Mutating a nanobody against a bacterial Rieske domain-containing protein

Our target is a bacterial Rieske domain-containing protein: MATPTTITGEHSLQRLTAAADRLDGVRRRDLSQGDWVLVTTKNSLYVICALGNDLYQVSGGYFDRKGLSPATTTINGCTWGGTAIKVDIVAGPGLFLEFGNRVLTTRIQNVRVLRAGQSLPH

Our starting binder is a nanobody, numbered sequentially along its chain: EVQLVESGGGLVQPGGSLTLSCAASGFTVGNYVMAWYRQAPGKKRELVAFIISDILARYMDSVKGRFTISRDNAKNSVYLQMNSLRAEDTAVYYCAAFYLWSNGDSWGQGTLVTVSS

Every structure and outcome here is a computed prediction, and none is a laboratory measurement.

We begin with F50Y+L56F+R58K, a variant predicted to engage the target far less strongly than the starting design, our running best. In the original CDR2, Phe50 rests on the target's Trp36, Leu38 and Leu114, Leu56 on its Val47, and Arg58 on its Trp36. The mutations look conservative, yet the variant has no reliable placement, so we cannot say which does the damage.

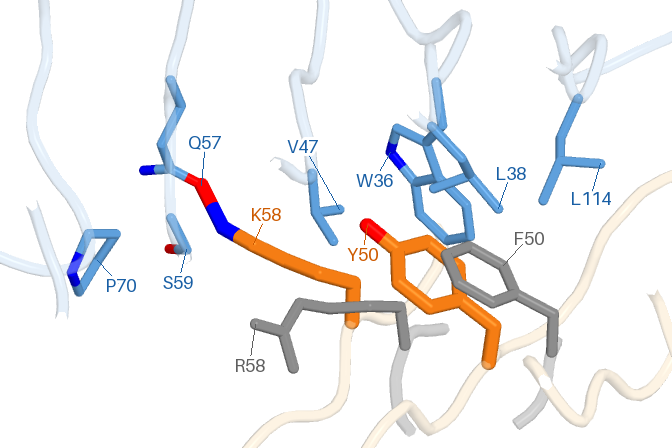
F50Y and R58K, with old side chains gray and new ones orange, and target residues including Trp36, Leu38 and Ser59 in blue. In every panel, a dashed line is a polar contact in that particular model; the text goes by what most predictions agree on, which may be fewer bonds.

With F50L+F98Y+W101T in place, predicted binding is far weaker than for the running best. We lose aromatic rings at binder positions 50 and 101 and add a hydroxyl at 98, which lay against the target's Arg112 and Leu114. Again, no dependable complex emerges.

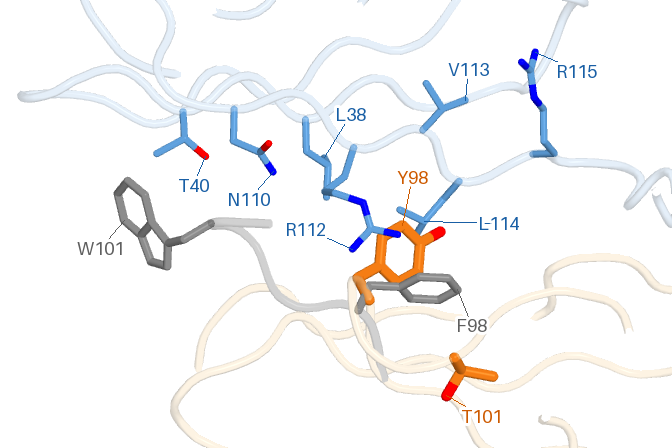
F98Y and W101T, laid onto the earlier pose, with target Thr40, Arg112 and Leu114.

The L100V variant is predicted to bind less avidly than the running best. In CDR3, Leu100 reaches the target's Leu38 and Leu45. Valine keeps the backbone hydrogen bond to target Asn110 but loses both leucines, probably because it is too short. The bond from binder Gly104 to target Arg112 also goes.

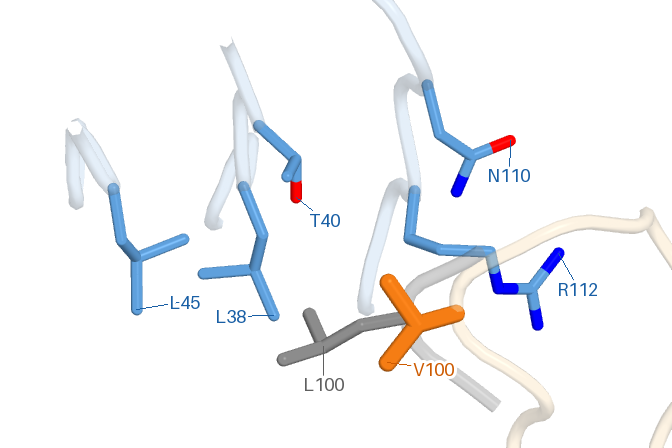
L100V with target Leu38, Leu45 and Asn110.

Should F98H+L100Y+S102Y be adopted, we expect the target to be held far more weakly. Two hydrophobic CDR3 contact residues become more polar, and little Ser102, whose backbone bonds to the target's Asn110 and Arg112, becomes bulky. Polarity or crowding could be responsible, but the structure is too uncertain to tell.

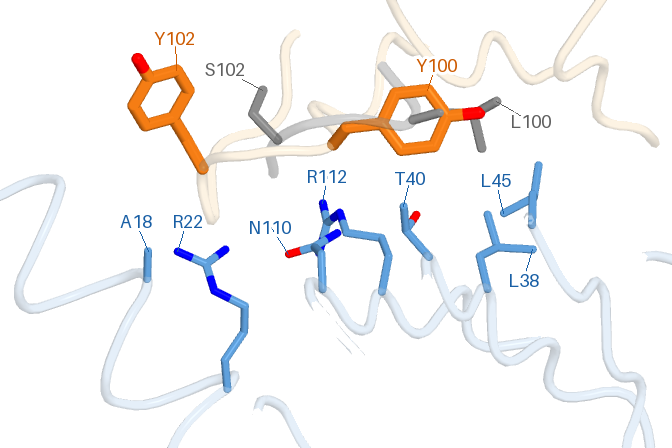
L100Y and S102Y with target Leu38, Asn110 and Arg112.

Against the running best, V33L+Y99Q+L100H loses on predicted binding. In CDR1, Leu33 keeps the target's Leu38 and adds its Leu114. But Gln99 and His100 only graze target Arg112, giving up their backbone bonds and the leucine packing at 100, while binder Trp101 leaves target Thr40 and Gln109. The CDR3 losses seem to outweigh the gain.

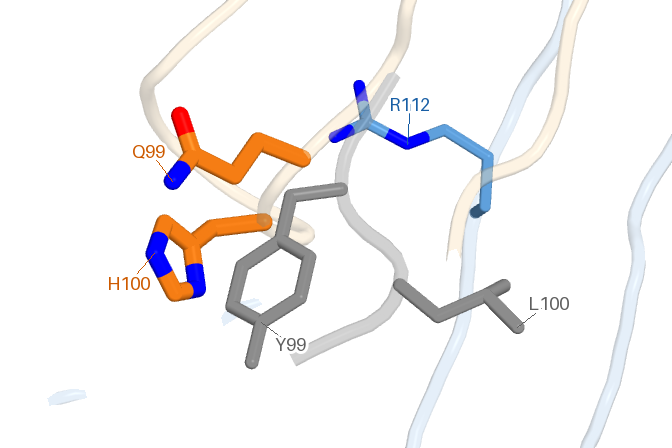
L100H and Y99Q with target Arg112, the old binder laid onto the new pose.

The binder with I52V+L100F+N103S is expected to bind about as avidly as the running best, which stays. The smaller Val52 in CDR2 keeps target Leu45 but loses Leu38 and Val47. Phe100 trades the target's leucines for its Thr40, Asn110 and Arg112, and position 103 remains marginal. New contacts may offset the lost ones.

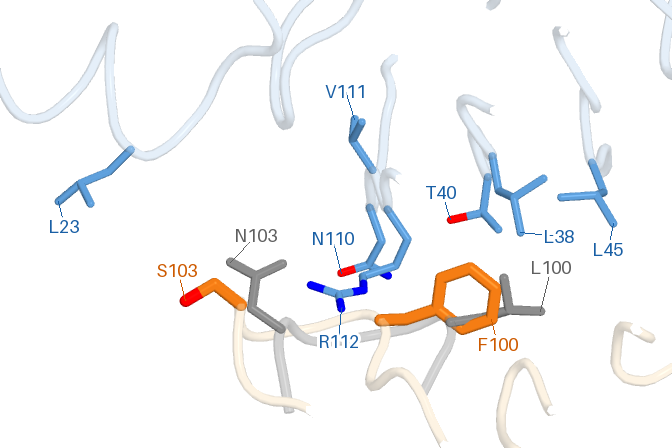
L100F and N103S with target Thr40, Asn110 and Arg112.

The Y99S variant is predicted to engage the target more strongly than the running best, so we carry it forward. This CDR3 position bonds to target Arg112 through its backbone, which serine does too. Next door, Leu100 gains a backbone bond to target Thr40, though framework Leu47 loses its packing against target Ala116. Perhaps the smaller side chain lets the loop settle better.

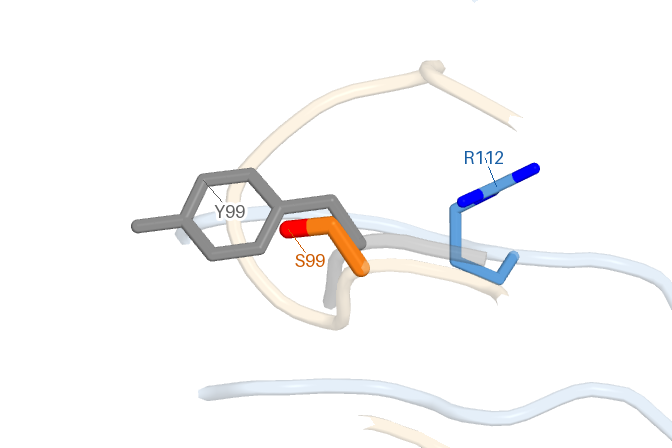
Y99S with target Arg112.

With L56V+F98M+W101S in place, predicted binding is about the same as for the running best, and we leave these mutations behind. Met98 keeps a hydrophobic contact with target Leu114, but Val56 only brushes target Val47, Ser101 leaves target Thr40, and CDR3 sheds backbone bonds. The contacts don't explain why this costs so little.

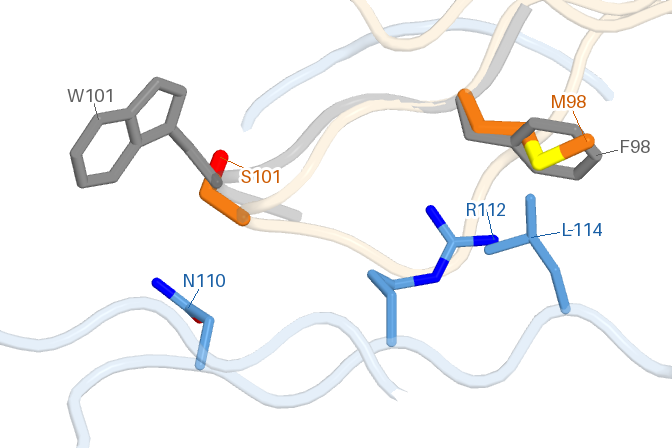
F98M and W101S with target Asn110, Arg112 and Leu114, the old binder laid onto the new pose.

The L100H+S102H+D105E variant is expected to bind far less avidly than the running best. Polar His100 loses the target's Leu38, Leu45 and Thr40, and His102 loses the bond to its Asn110. Glu105, despite keeping the charge, drops the salt bridge Asp105 made with target Arg112. Any of these could contribute.

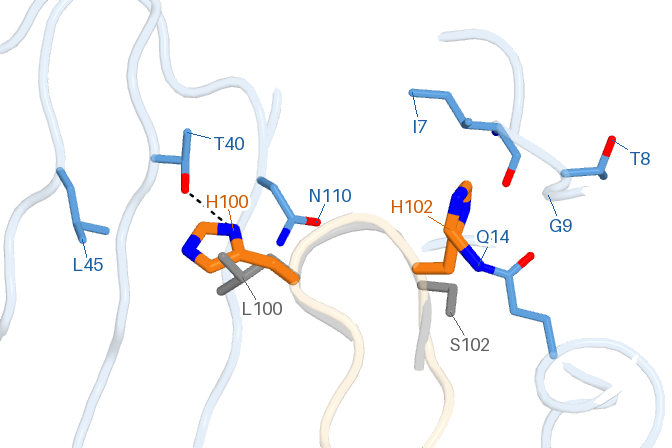
L100H and S102H with target Thr40, Leu45 and Asn110, the old binder laid onto the new pose.

Should V33L+F50L+L100N be adopted, the predicted hold on the target is far weaker. All three original residues touch the target's Leu38, so this trial disturbs one hydrophobic patch from three loops at once. That may be why the variant finds no convincing position.

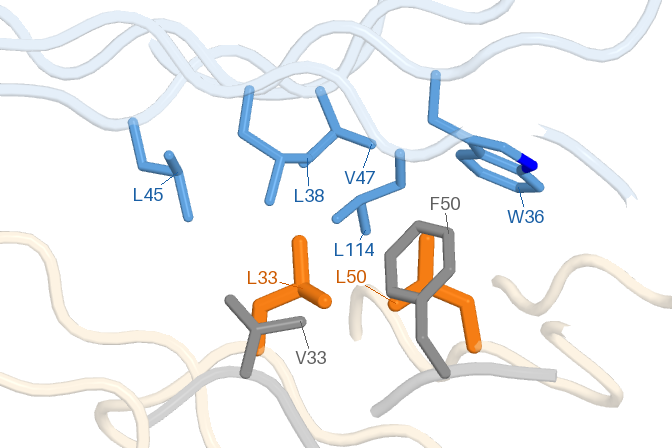
F50L and V33L with target Trp36, Leu38 and Leu114.

Against the running best, F50L+F98R+W101L loses heavily on computed binding. The binder now sits differently: Leu50 meets target Leu120, Arg98 moves to target Leu13, Gln14 and Thr17, and Leu101 stays by target Thr40. The two phenylalanines may have helped anchor the original arrangement.

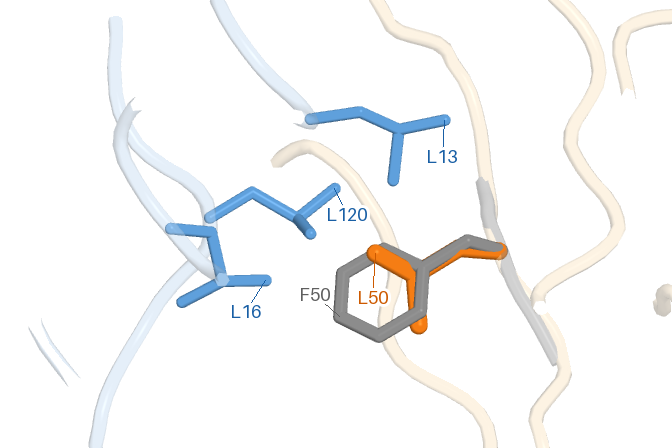
F50L with target Leu13, Leu16 and Leu120, the old binder laid onto the new pose.

The binder with F98E+S99D+G104Y is expected to bind far less avidly than the running best. Glu98 forms a salt bridge with target Arg112, and positions 99 and 104 keep their backbone bonds to it. But position 98 no longer covers target Leu114, and the binder shifts. Pairing charges apparently cannot make up for what these mutations disturb.

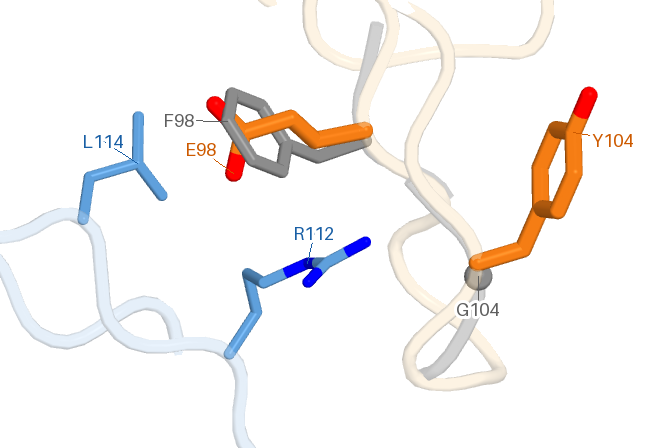
G104Y and F98E with target Arg112 and Leu114.

The L56I+W101Y+N103Q variant is predicted to engage the target more strongly than the running best, and takes its place. Ile56 and Tyr101 preserve the contacts with target Val47 and Thr40, respectively. Where Asn103 hardly reached the target, the longer Gln103 lies against its Asp24 and hydrogen-bonds to its Asn110 and the backbone of its Val111. That is a tempting explanation, but the trial doesn't isolate it.

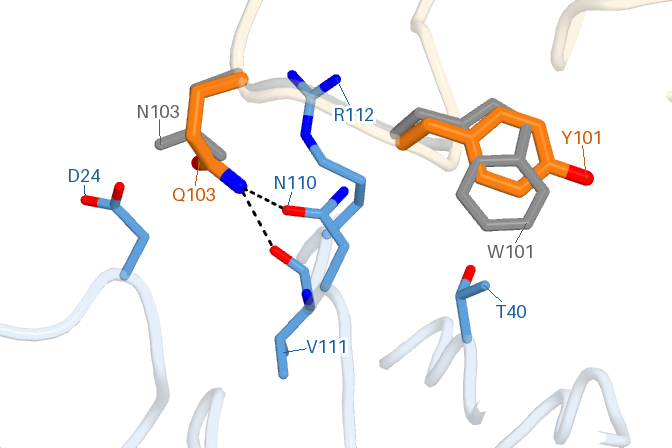
N103Q and W101Y with target Asp24, Thr40, Asn110 and Val111.

With F98I in place, computed binding is about the same as for the running best, which stays. Here Phe98 leans only on target Arg112, while isoleucine also reaches target Leu114; meanwhile, binder Leu47 loses packing against target Ala116. An aromatic ring seems dispensable at 98.

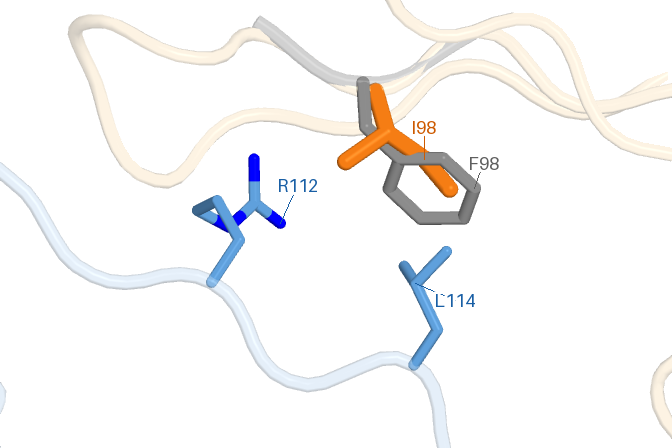
F98I with target Arg112 and Leu114.

The F98N variant is predicted to bind far less avidly than the running best. Asparagine touches target Leu114 instead of Arg112, binder Ile56 loses target Val47, and binder Leu100 loses its bond to target Thr40. Since the similarly sized isoleucine is tolerated, this site probably needs a nonpolar side chain.

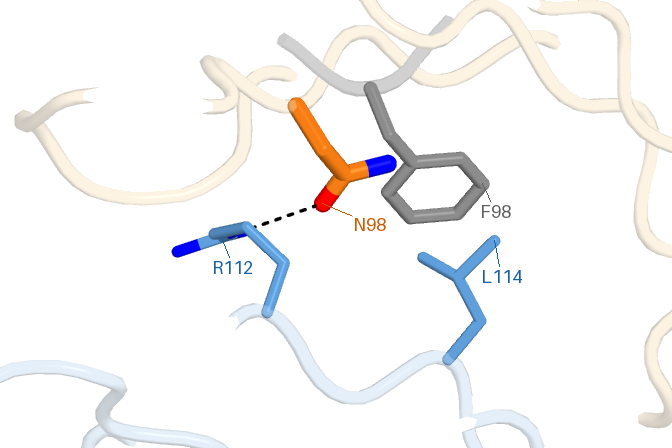
F98N with target Arg112 and Leu114.

Should I55R+A57I+F98I be adopted, we expect the target to be held more tightly, so this becomes the running best. Ile98 again spans the target's Arg112 and Leu114, while CDR2 positions 55 and 57 make no lasting target contact before or after. F98I alone ties, which suggests that one or both CDR2 mutations contribute, but the contacts don't show how.

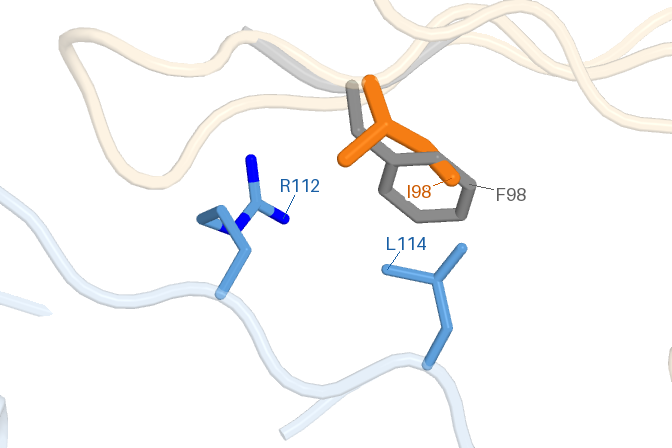
F98I alongside target Arg112 and Leu114.

Against the running best, F50M loses on predicted binding by a wide margin. Methionine keeps the target's Trp36 and Leu114 but misses its Leu38. The binder shifts, gaining some contacts while framework Arg45 and Leu47 lose theirs with target Gln118 and Leu114, respectively. Hydrophobicity alone appears insufficient here; the ring's broad, rigid shape probably matters.

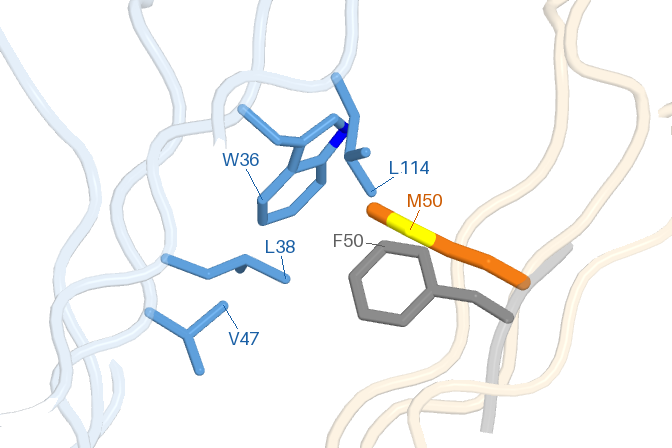
F50M with target Trp36, Leu38 and Leu114.

The binder with G104D is expected to bind about as avidly as the running best, so we keep glycine. The backbone bond to target Arg112 survives, as we might expect of a contact that needs no side chain. Binder Asp105 gains a salt bridge to that arginine, while binder Arg45 loses packing against target Gln118.

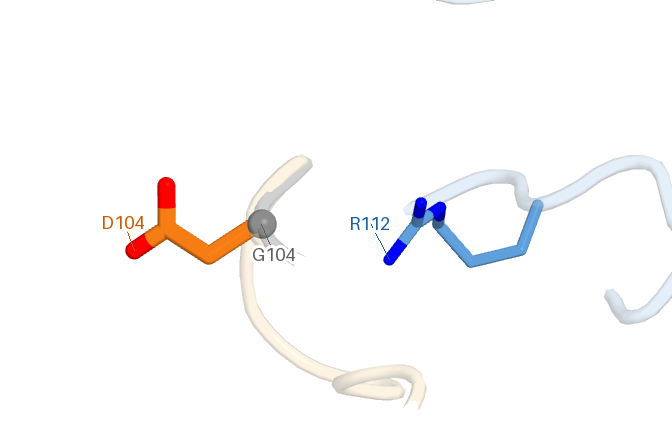
G104D with target Arg112.

The F50I+L100G+Y101H variant is predicted to engage the target far less strongly than the running best. It removes the ring at 50 and the whole side chain at 100, both of which covered target Leu38, and alters the residue beside target Thr40. Lost hydrophobic packing is a plausible cause, though there is no trustworthy structure to check.

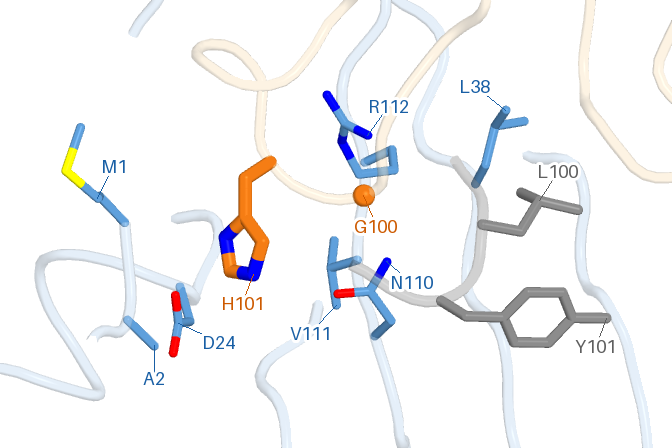
L100G and Y101H, laid onto the earlier pose, with target Leu38, Asn110 and Arg112.

Our overall best therefore carries I55R+L56I+A57I+F98I+Y99S+W101Y+N103Q. It is predicted to bind far better than the starting design, with a confidently modelled interface.

Here is its sequence: EVQLVESGGGLVQPGGSLTLSCAASGFTVGNYVMAWYRQAPGKKRELVAFIISDRIIRYMDSVKGRFTISRDNAKNSVYLQMNSLRAEDTAVYYCAAISLYSQGDSWGQGTLVTVSS

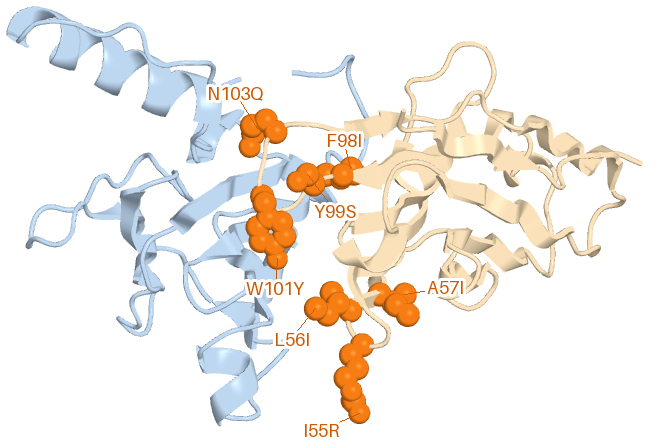
The whole final complex, with the target pale blue, the binder pale orange and the side chains that differ from the start as orange spheres.

So what does this target want? The predictions favor a well-fitted hydrophobic cover for its Trp36, Leu38, Leu45 and Leu114. On the binder, that means phenylalanine at 50, a nonpolar residue such as isoleucine or phenylalanine at 98, and a hydrophobic side chain with leucine's reach at 100, supported by Val33, Ile52 and Arg58.

They also favor a CDR3 whose backbone bonds to the target's Thr40, Asn110 and Arg112. Small serine does better than tyrosine at 99, and Tyr101 and the hydrogen-bonding Gln103 belong to a favorable combination. The binder's framework residues Tyr37, Arg45, Leu47 and Trp107 hold the target's stretch from Leu114 to Gln118, though no trial tests them.

Finally, the predictions argue against shortening Leu100 or making position 98 polar, and against replacing Phe50, since every variant that does so fares far worse, even the one with tyrosine.